Nanobody variants against an FeS cluster biogenesis domain-containing protein

Target, a bacterial FeS cluster biogenesis domain-containing protein: MNTLTDEYITLTAPAQTKIVELIGQVEEDIQGVRVYATPGGCSGVGFGMTFTDQIDETDSVLECEGFKVVIDSGALAHLQGVEIDYVDRGDGTSVFKFNNVTPVKDESACGGCASASTCG

Starting nanobody (numbered sequentially, not by an antibody scheme): QVQLVESGGGLVQAGGSLRLSCAASRSTRPWNYMGWYRQAPGKQRELVADINVLGTTEYADSVKGRFTIARDNAKNTAYLQMNSLKPEDTAVYYCNARTLRRGGYELWGQGTQVTVSS

A model of the two together, with the target as the first chain:
Amino acid sequence: MNTLTDEYITLTAPAQTKIVELIGQVEEDIQGVRVYATPGGCSGVGFGMTFTDQIDETDSVLECEGFKVVIDSGALAHLQGVEIDYVDRGDGTSVFKFNNVTPVKDESACGGCASASTCG
Amino acid sequence: QVQLVESGGGLVQAGGSLRLSCAASRSTRPWNYMGWYRQAPGKQRELVADINVLGTTEYADSVKGRFTIARDNAKNTAYLQMNSLKPEDTAVYYCNARTLRRGGYELWGQGTQVTVSS
């Protein structure tokens, strides 16, 4: 288990607050939020987050106030410099958003991102 | 006792849209996962879309770009917006809710019929 600092990956205050709120609402034994990468996002890599009660020896861990961020060894390189935010989507819902993701050159995975160079 | 109550199914022409809803009655706390599965006659039940309490989604390849799952954690309700419907989307659609732990608690709705005519 590797210990990370907030220089590697960051969470905004709204993101941290929302995660703590949801942990309290779910009422299960939650150790942290697992962050993992999936192929085929707008930047060629997508990310998911899930609550977890398990941390493996190959995981990397960022300590946050009230929970841990747990990152699979396969996702770690994709998340360097990434910021996790919690933003209003404009339709009355809010979502977690991953900022500062390094784009993969295979833009066919994005398909419909006409202004991908301005994705922040 | 907690039950999943599905609504929004019905008959629609190809190219049309339907919005399914699933509410967890008597539950005051969000489920870790909520999702939709479907089963056509003679076929196995298959995942359509899944969303966790953090908002991460998963879709079957056959519905990506056409279906959108969302949830309202305060209402313990999931929604499946189904656009550009095809006859092959015809099935009984089942809502599912589950806890975090493997072997934990899982609920299924009774199912709602979606029929897409050509």
């Amino acid at each position: 288990m590797n210990t990370l600092t907030d220089e590697y990956i960051t969470l905004t205050a709204p993101a941290q607050t929302k995660i703590v709120e949801l942990i309290g609402q779910v009422e299960e034994d939650i150790q942290g939020v697992r962050v993992y990468a999936t192929p085929g996002g707008c930047s060629g890599v997508g990310f998911g987050m899930t609550f977890t009660d398990q941390i493996d020896e190959t995981d990397s861990v960022l300590e946050c106030e009230g929970f841990k961020v747990v990152i699979d060894s396969g996702a770690l390189a994709h998340l360097q410099g990434v910021e996790i935010d919690y933003v209003d989507r404009g339709d009355g819902t809010s979502v977690f958003k991953f900022n500062n993701v390094t784009p993969v050159k295979d833009e066919s995975a994005c398909g419909g991102c006409a202004s991908a160079s301005t994705c922040g | 006792q907690v039950q999943l109550v599905e609504s929004g199914g019905g008959l629609v022409q190809a190219g049309g849209s339907l919005r399914l809803s699933c509410a967890a009655s008597r539950s005051t706390r969000p489920w870790n996962y909520m999702g939709w599965y479907r089963q056509a006659p003679g076929k196995q039940r298959e995942l359509v879309a899944d969303i966790n309490v953090l908002g991460t989604t998963e879709y079957a390849d056959s519905v990506k770009g056409r279906f959108t799952i969302a949830r309202d954690n305060a209402k313990n309700t999931a929604y499946l917006q189904m656009n550009s419907l095809k006859p092959e989307d015809t099935a009984v659609y089942y809502c599912n809710a589950r806890t975090l732990r493997r072997g934990g608690y899982e609920l299924w709705g009774q199912g709602t019929q979606v029929t897409v005519s050509s």

All structures and binding effects here are model predictions, and experiments might show something different.

1. V53T decreased the predicted affinity relative to the starting design. The binder's V53, in CDR2, had rested against target V26 and F51, and the variant could not be placed on the target with confidence. Threonine is about the size of valine but trades a methyl for a hydroxyl, which probably suited these nonpolar neighbours poorly.

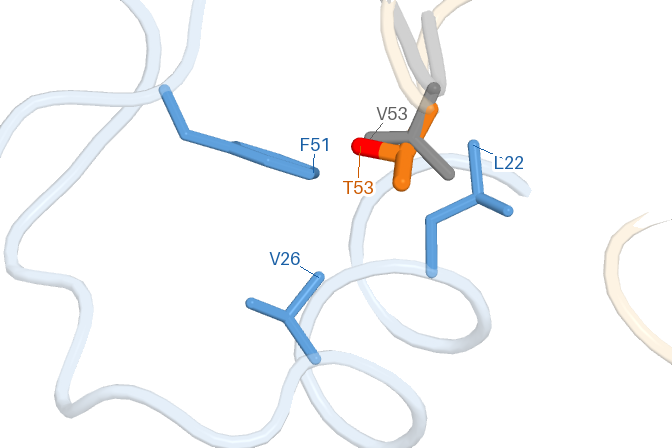
V53T near target L22, V26 and F51, with the old side chain in gray, the new one in orange and target residues in blue. Dashes in these pictures mark polar contacts in a single prediction; the discussion ignores those that don't recur across predictions.

2. With L54R, the modelled complex seemed far more loosely bound than the starting one. The CDR2 leucine had nestled against M49, T50, F51 and F96 on the target's strands. No reliable pose emerged for arginine, presumably because a long, charged side chain is costly to bury in such a greasy patch.

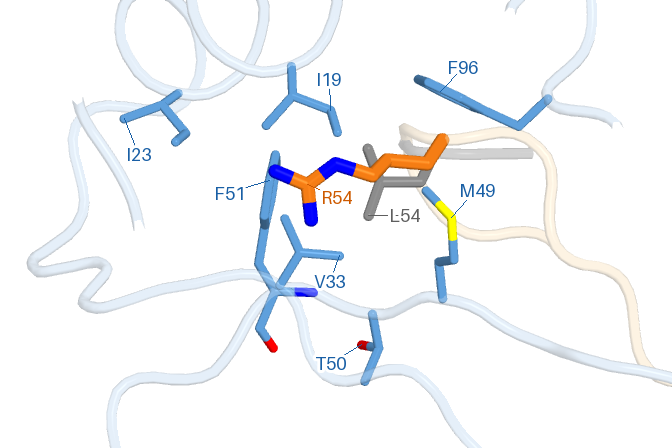
L54R laid onto the earlier design's pose, with target I19, I23, V33, M49, T50, F51 and F96.

3. Predicted binding improved after P30L. This CDR1 position still leaned on Q25 in a target helix, but now also formed a backbone-to-backbone hydrogen bond with it. Proline lacks a backbone NH, so replacing it plausibly supplied the donor. The binder also gained hydrogen bonds from R29 to the target's V26 backbone and from its R101 backbone to target E28. This became the best design so far.

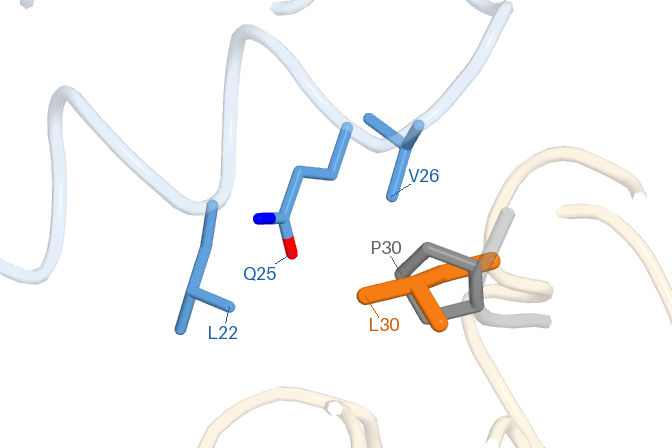
P30L beside target L22, Q25 and V26.

4. Relative to the P30L design, L30H weakened the predicted association. Histidine kept both the backbone bond and the packing with target Q25, while the binder's R29 lost its contact with that residue. The backbone bond alone evidently was not enough, and leucine's shape or nonpolar character may have mattered too.

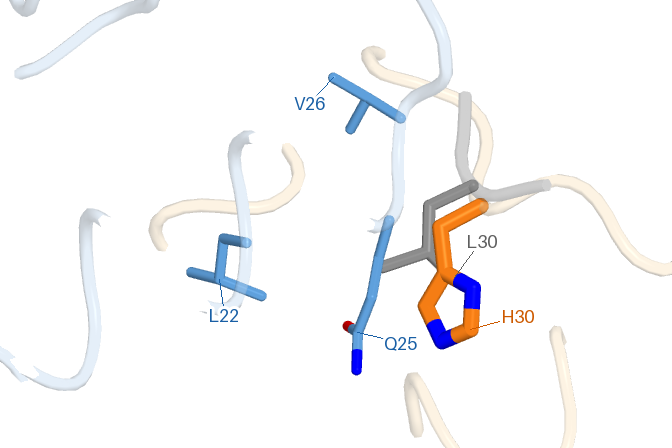
L30H beside target L22, Q25 and V26.

5. R29Y/L30R/N32M, all in CDR1, sharply decreased the predicted affinity compared with the best design so far. The binder's R29 had hydrogen-bonded to the backbone of target G24 and V26, whereas tyrosine only lay against target E27. The new R30 added a hydrogen bond to target Q25, and M32 packed against target V26 and F51. Elsewhere, binder L54 lost touch with target V33, and the R101 backbone bond to target E28 disappeared. The lost bonds may have outweighed the gains, but no single replacement could be blamed.

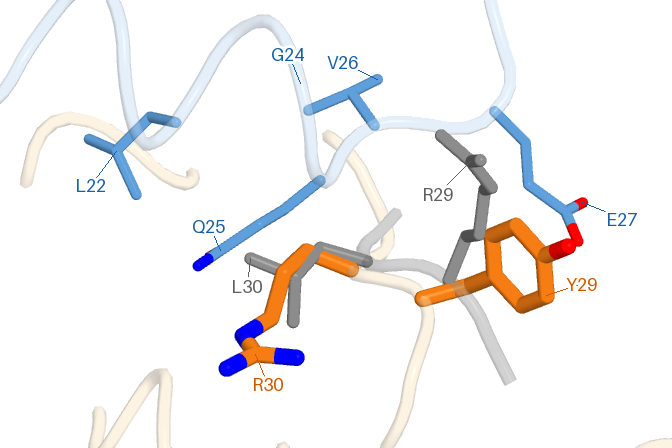
R29Y and L30R with target L22, G24, Q25, V26 and E27.

6. With N52D, the complex was predicted to be much more loosely bound. The binder's N52, in CDR2, had hydrogen-bonded to the backbone of target M49, and the variant had no dependable pose. Aspartate has nearly the same shape, but lacks the amide donor and brings a negative charge to an acidic target. Either difference could account for the drop.

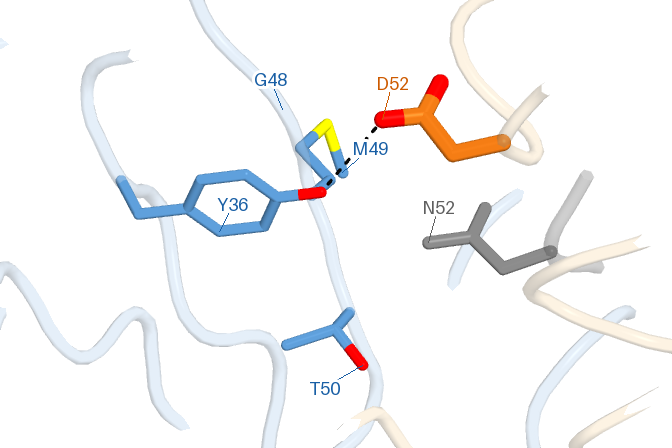
N52D near target Y36, G48, M49 and T50.

7. Predicted binding was reduced after L54M. Methionine kept all of the leucine's target partners (V33, M49, T50, F51 and F96) and reached I19 as well, so the contacts did not explain the result. Perhaps the branched, less flexible leucine fitted the patch at a lower cost.

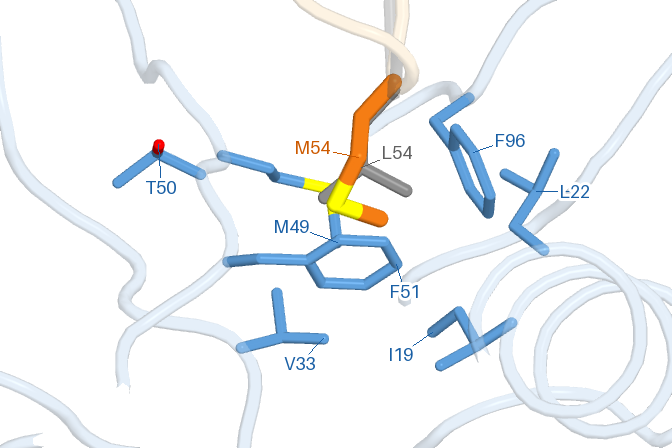
L54M among target I19, L22, V33, M49, T50, F51 and F96.

8. R29Y/L54I/T56I greatly weakened the predicted association relative to the best design so far. The variant had no trustworthy pose, so only the earlier contacts offered clues. The replacements removed the arginine that bonded to the target's G24 and V26 backbone, moved the branch point of the side chain in the hydrophobic patch, and took the hydroxyl from CDR2's T56, which had sat against target G48 and bonded to the M49 backbone. Their effects could not be separated.

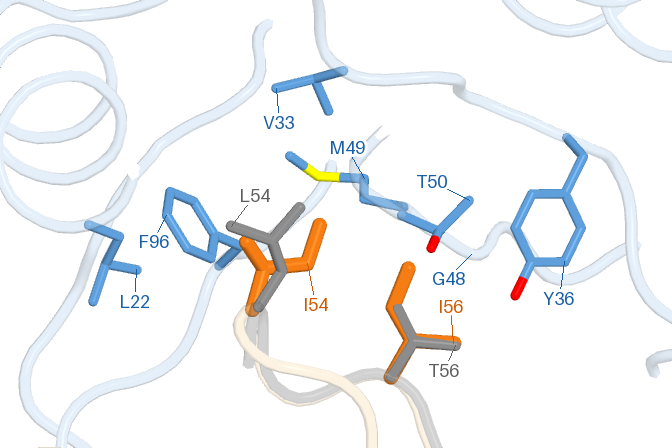
L54I and T56I laid onto the earlier design's pose, with target L22, V33, Y36, G48, M49, T50 and F96.

9. Predicted affinity fell steeply following Y33V/V53A/T56D. In the binder, Y33 had hydrogen-bonded to target T50, V53 had touched target F51, and T56 had bonded to the target's M49 backbone. The variant's position on the target was uncertain. Losing two hydroxyls, shrinking a nonpolar side chain and adding a negative charge could each have contributed.

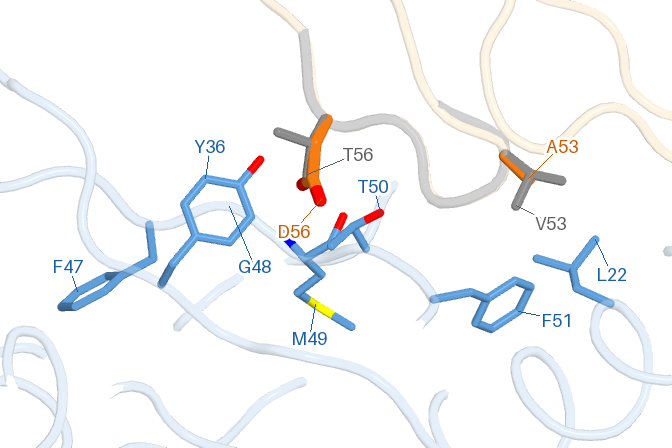
T56D and V53A laid onto the earlier design's pose, with target L22, Y36, F47, G48, M49, T50 and F51.

10. With L30M, the modelled complex seemed more loosely bound than the P30L design. Methionine touched target V26 as well as Q25, but the backbone bond to Q25 was gone. Since methionine has a backbone NH, its side chain may have shifted the loop out of bonding position.

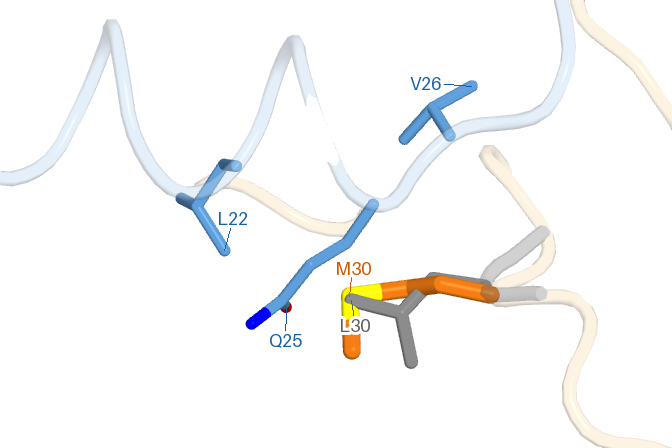
L30M beside target L22, Q25 and V26.

11. Predicted binding improved after N32H. The CDR1 asparagine had only grazed target T50 and F51, while histidine packed against F51 and hydrogen-bonded to its backbone. The ring probably helped by offering both a flat surface and a polar nitrogen at this strand. The gain came even though binder Y33 lost its bond to target T50 and binder L54 lost contact with target V33. N32H was carried forward alongside P30L.

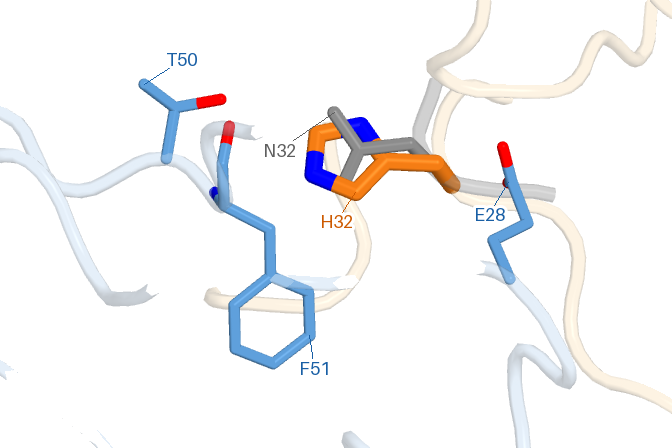
N32H near target E28, T50 and F51.

12. Relative to the P30L/N32H design, W31F/T57P/Y105R strengthened the predicted association. None of the three original residues had made steady contact with the target. Afterwards, R105 in CDR3 formed a salt bridge with target E27, F31 in CDR1 just brushed E27, and P57 in CDR2 still had no lasting contact. The binder's T99 also gained packing against target E27, and its R101 against target E28 and D53. A positive charge facing this acidic loop was an appealing explanation, but Y105R was never tested alone. All three replacements were kept.

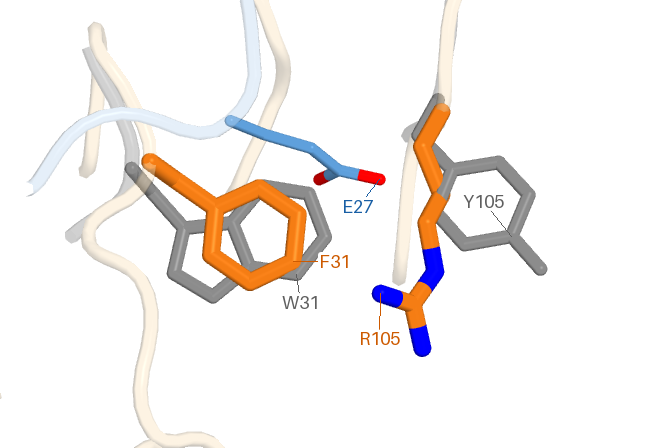
Y105R and W31F with target E27.

13. Predicted affinity was about the same following L100M. This CDR3 position kept its backbone bond to target E28 and its packing against target F51 and T52. Methionine also reached target I30 and D53, while binder T99 lost contact with target E27. The site seemed to accept either nonpolar side chain, and the best design so far kept its leucine.

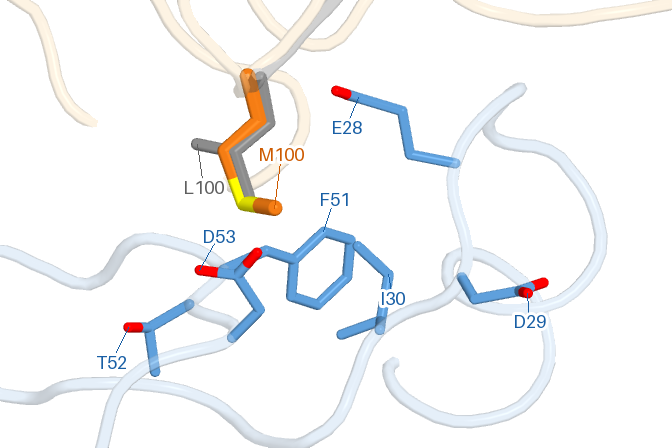
L100M among target E28, D29, I30, F51, T52 and D53.

14. With L30P, which restored the starting residue, the modelled complex seemed more loosely bound. Proline still rested on target Q25 but no longer made the backbone bond. This mirrored variant 3 and supported the idea that the position benefits from a free NH.

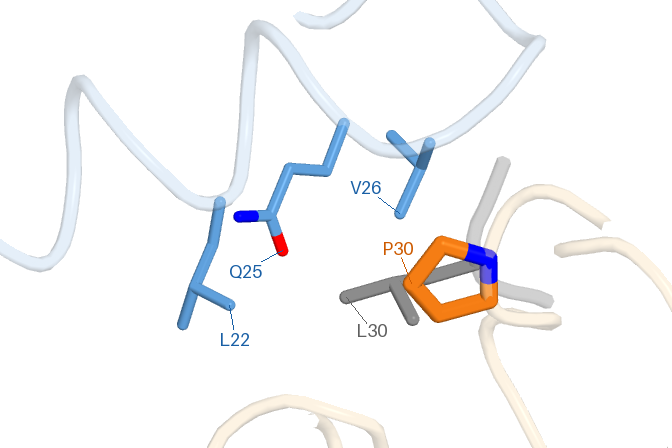
L30P beside target L22, Q25 and V26.

15. Predicted binding was reduced after L30I/H32N/Y33N. The binder's I30 made backbone bonds with both target Q25 and E27, but its N32 gave up histidine's bond and packing with target F51, and its N33 had no steady contact. In CDR3, T99 and R101 lost packing against the target's acidic loop residues, although binder L54 and L100 each gained a contact. Given variant 11, removing the histidine probably contributed, while the other two replacements could not be judged separately.

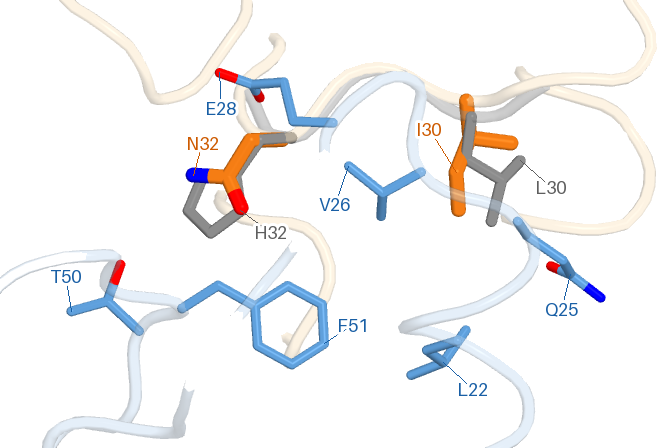
L30I and H32N with target L22, Q25, V26, E28, T50 and F51.

16. L30I/H32Q/Y33S greatly weakened the predicted association relative to the best design so far. The binder's I30 kept the backbone bond to target Q25 and also touched V26. Its Q32 still packed against target F51 but bonded to T50 instead of the F51 backbone, and its S33 lost the tyrosine's faint contact with target T50. Binder V53 and L54 picked up target L22 and V33, respectively. The loss of the F51 backbone bond may have mattered, but the contacts did not explain so large a drop.

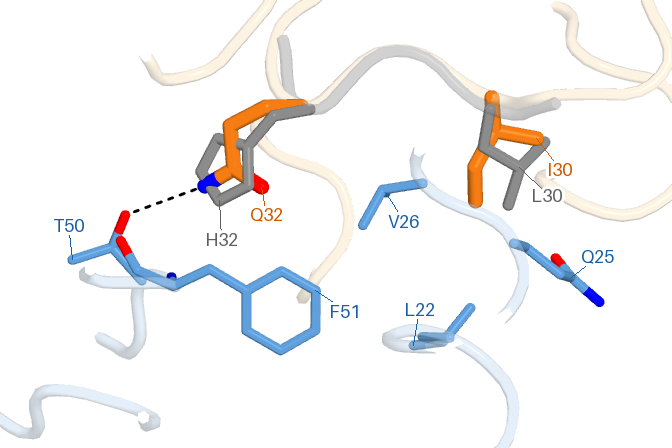
L30I and H32Q with target L22, Q25, V26, T50 and F51.

The best design overall was variant 12, which carried P30L/W31F/N32H/T57P/Y105R. It had a confidently modelled interface and was predicted to bind far better than the starting nanobody.

Final sequence: QVQLVESGGGLVQAGGSLRLSCAASRSTRLFHYMGWYRQAPGKQRELVADINVLGTPEYADSVKGRFTIARDNAKNTAYLQMNSLKPEDTAVYYCNARTLRRGGRELWGQGTQVTVSS

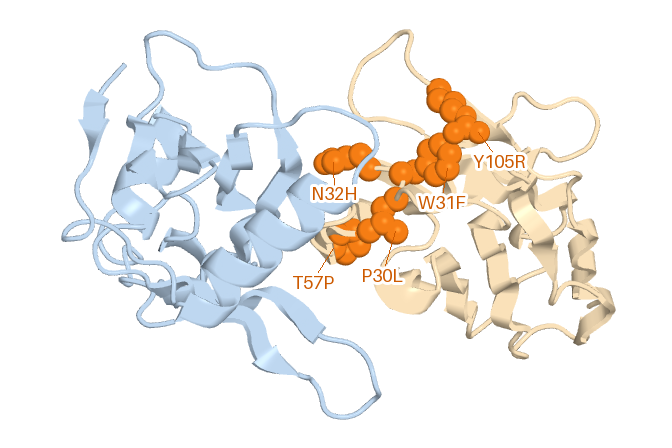
The whole final complex, with the target in pale blue, the binder in pale orange and the side chains that differ from the start as orange spheres.

For this target, the predictions favored a binder that combined nonpolar packing on the strands with hydrogen bonds to the backbone. In CDR2, that meant valine at 53 against target V26 and F51, leucine at 54 in the patch around target M49, F51 and F96, and the neutral polar N52 and T56 bonding to the target's M49 backbone. In CDR1, they favored leucine at 30, with its backbone bonded to target Q25, and histidine at 32 against target F51. CDR3 position 100 accepted leucine or methionine.

Around the target's acidic E27, E28 and D53, the favored design carried arginines at binder positions 29, 101 and 105, though none was tested by a single replacement. The predictions argued against threonine at binder position 53, arginine or methionine at 54, aspartate at 52, and proline, histidine or methionine at 30. Simply reaching more target residues did not reliably improve predicted binding.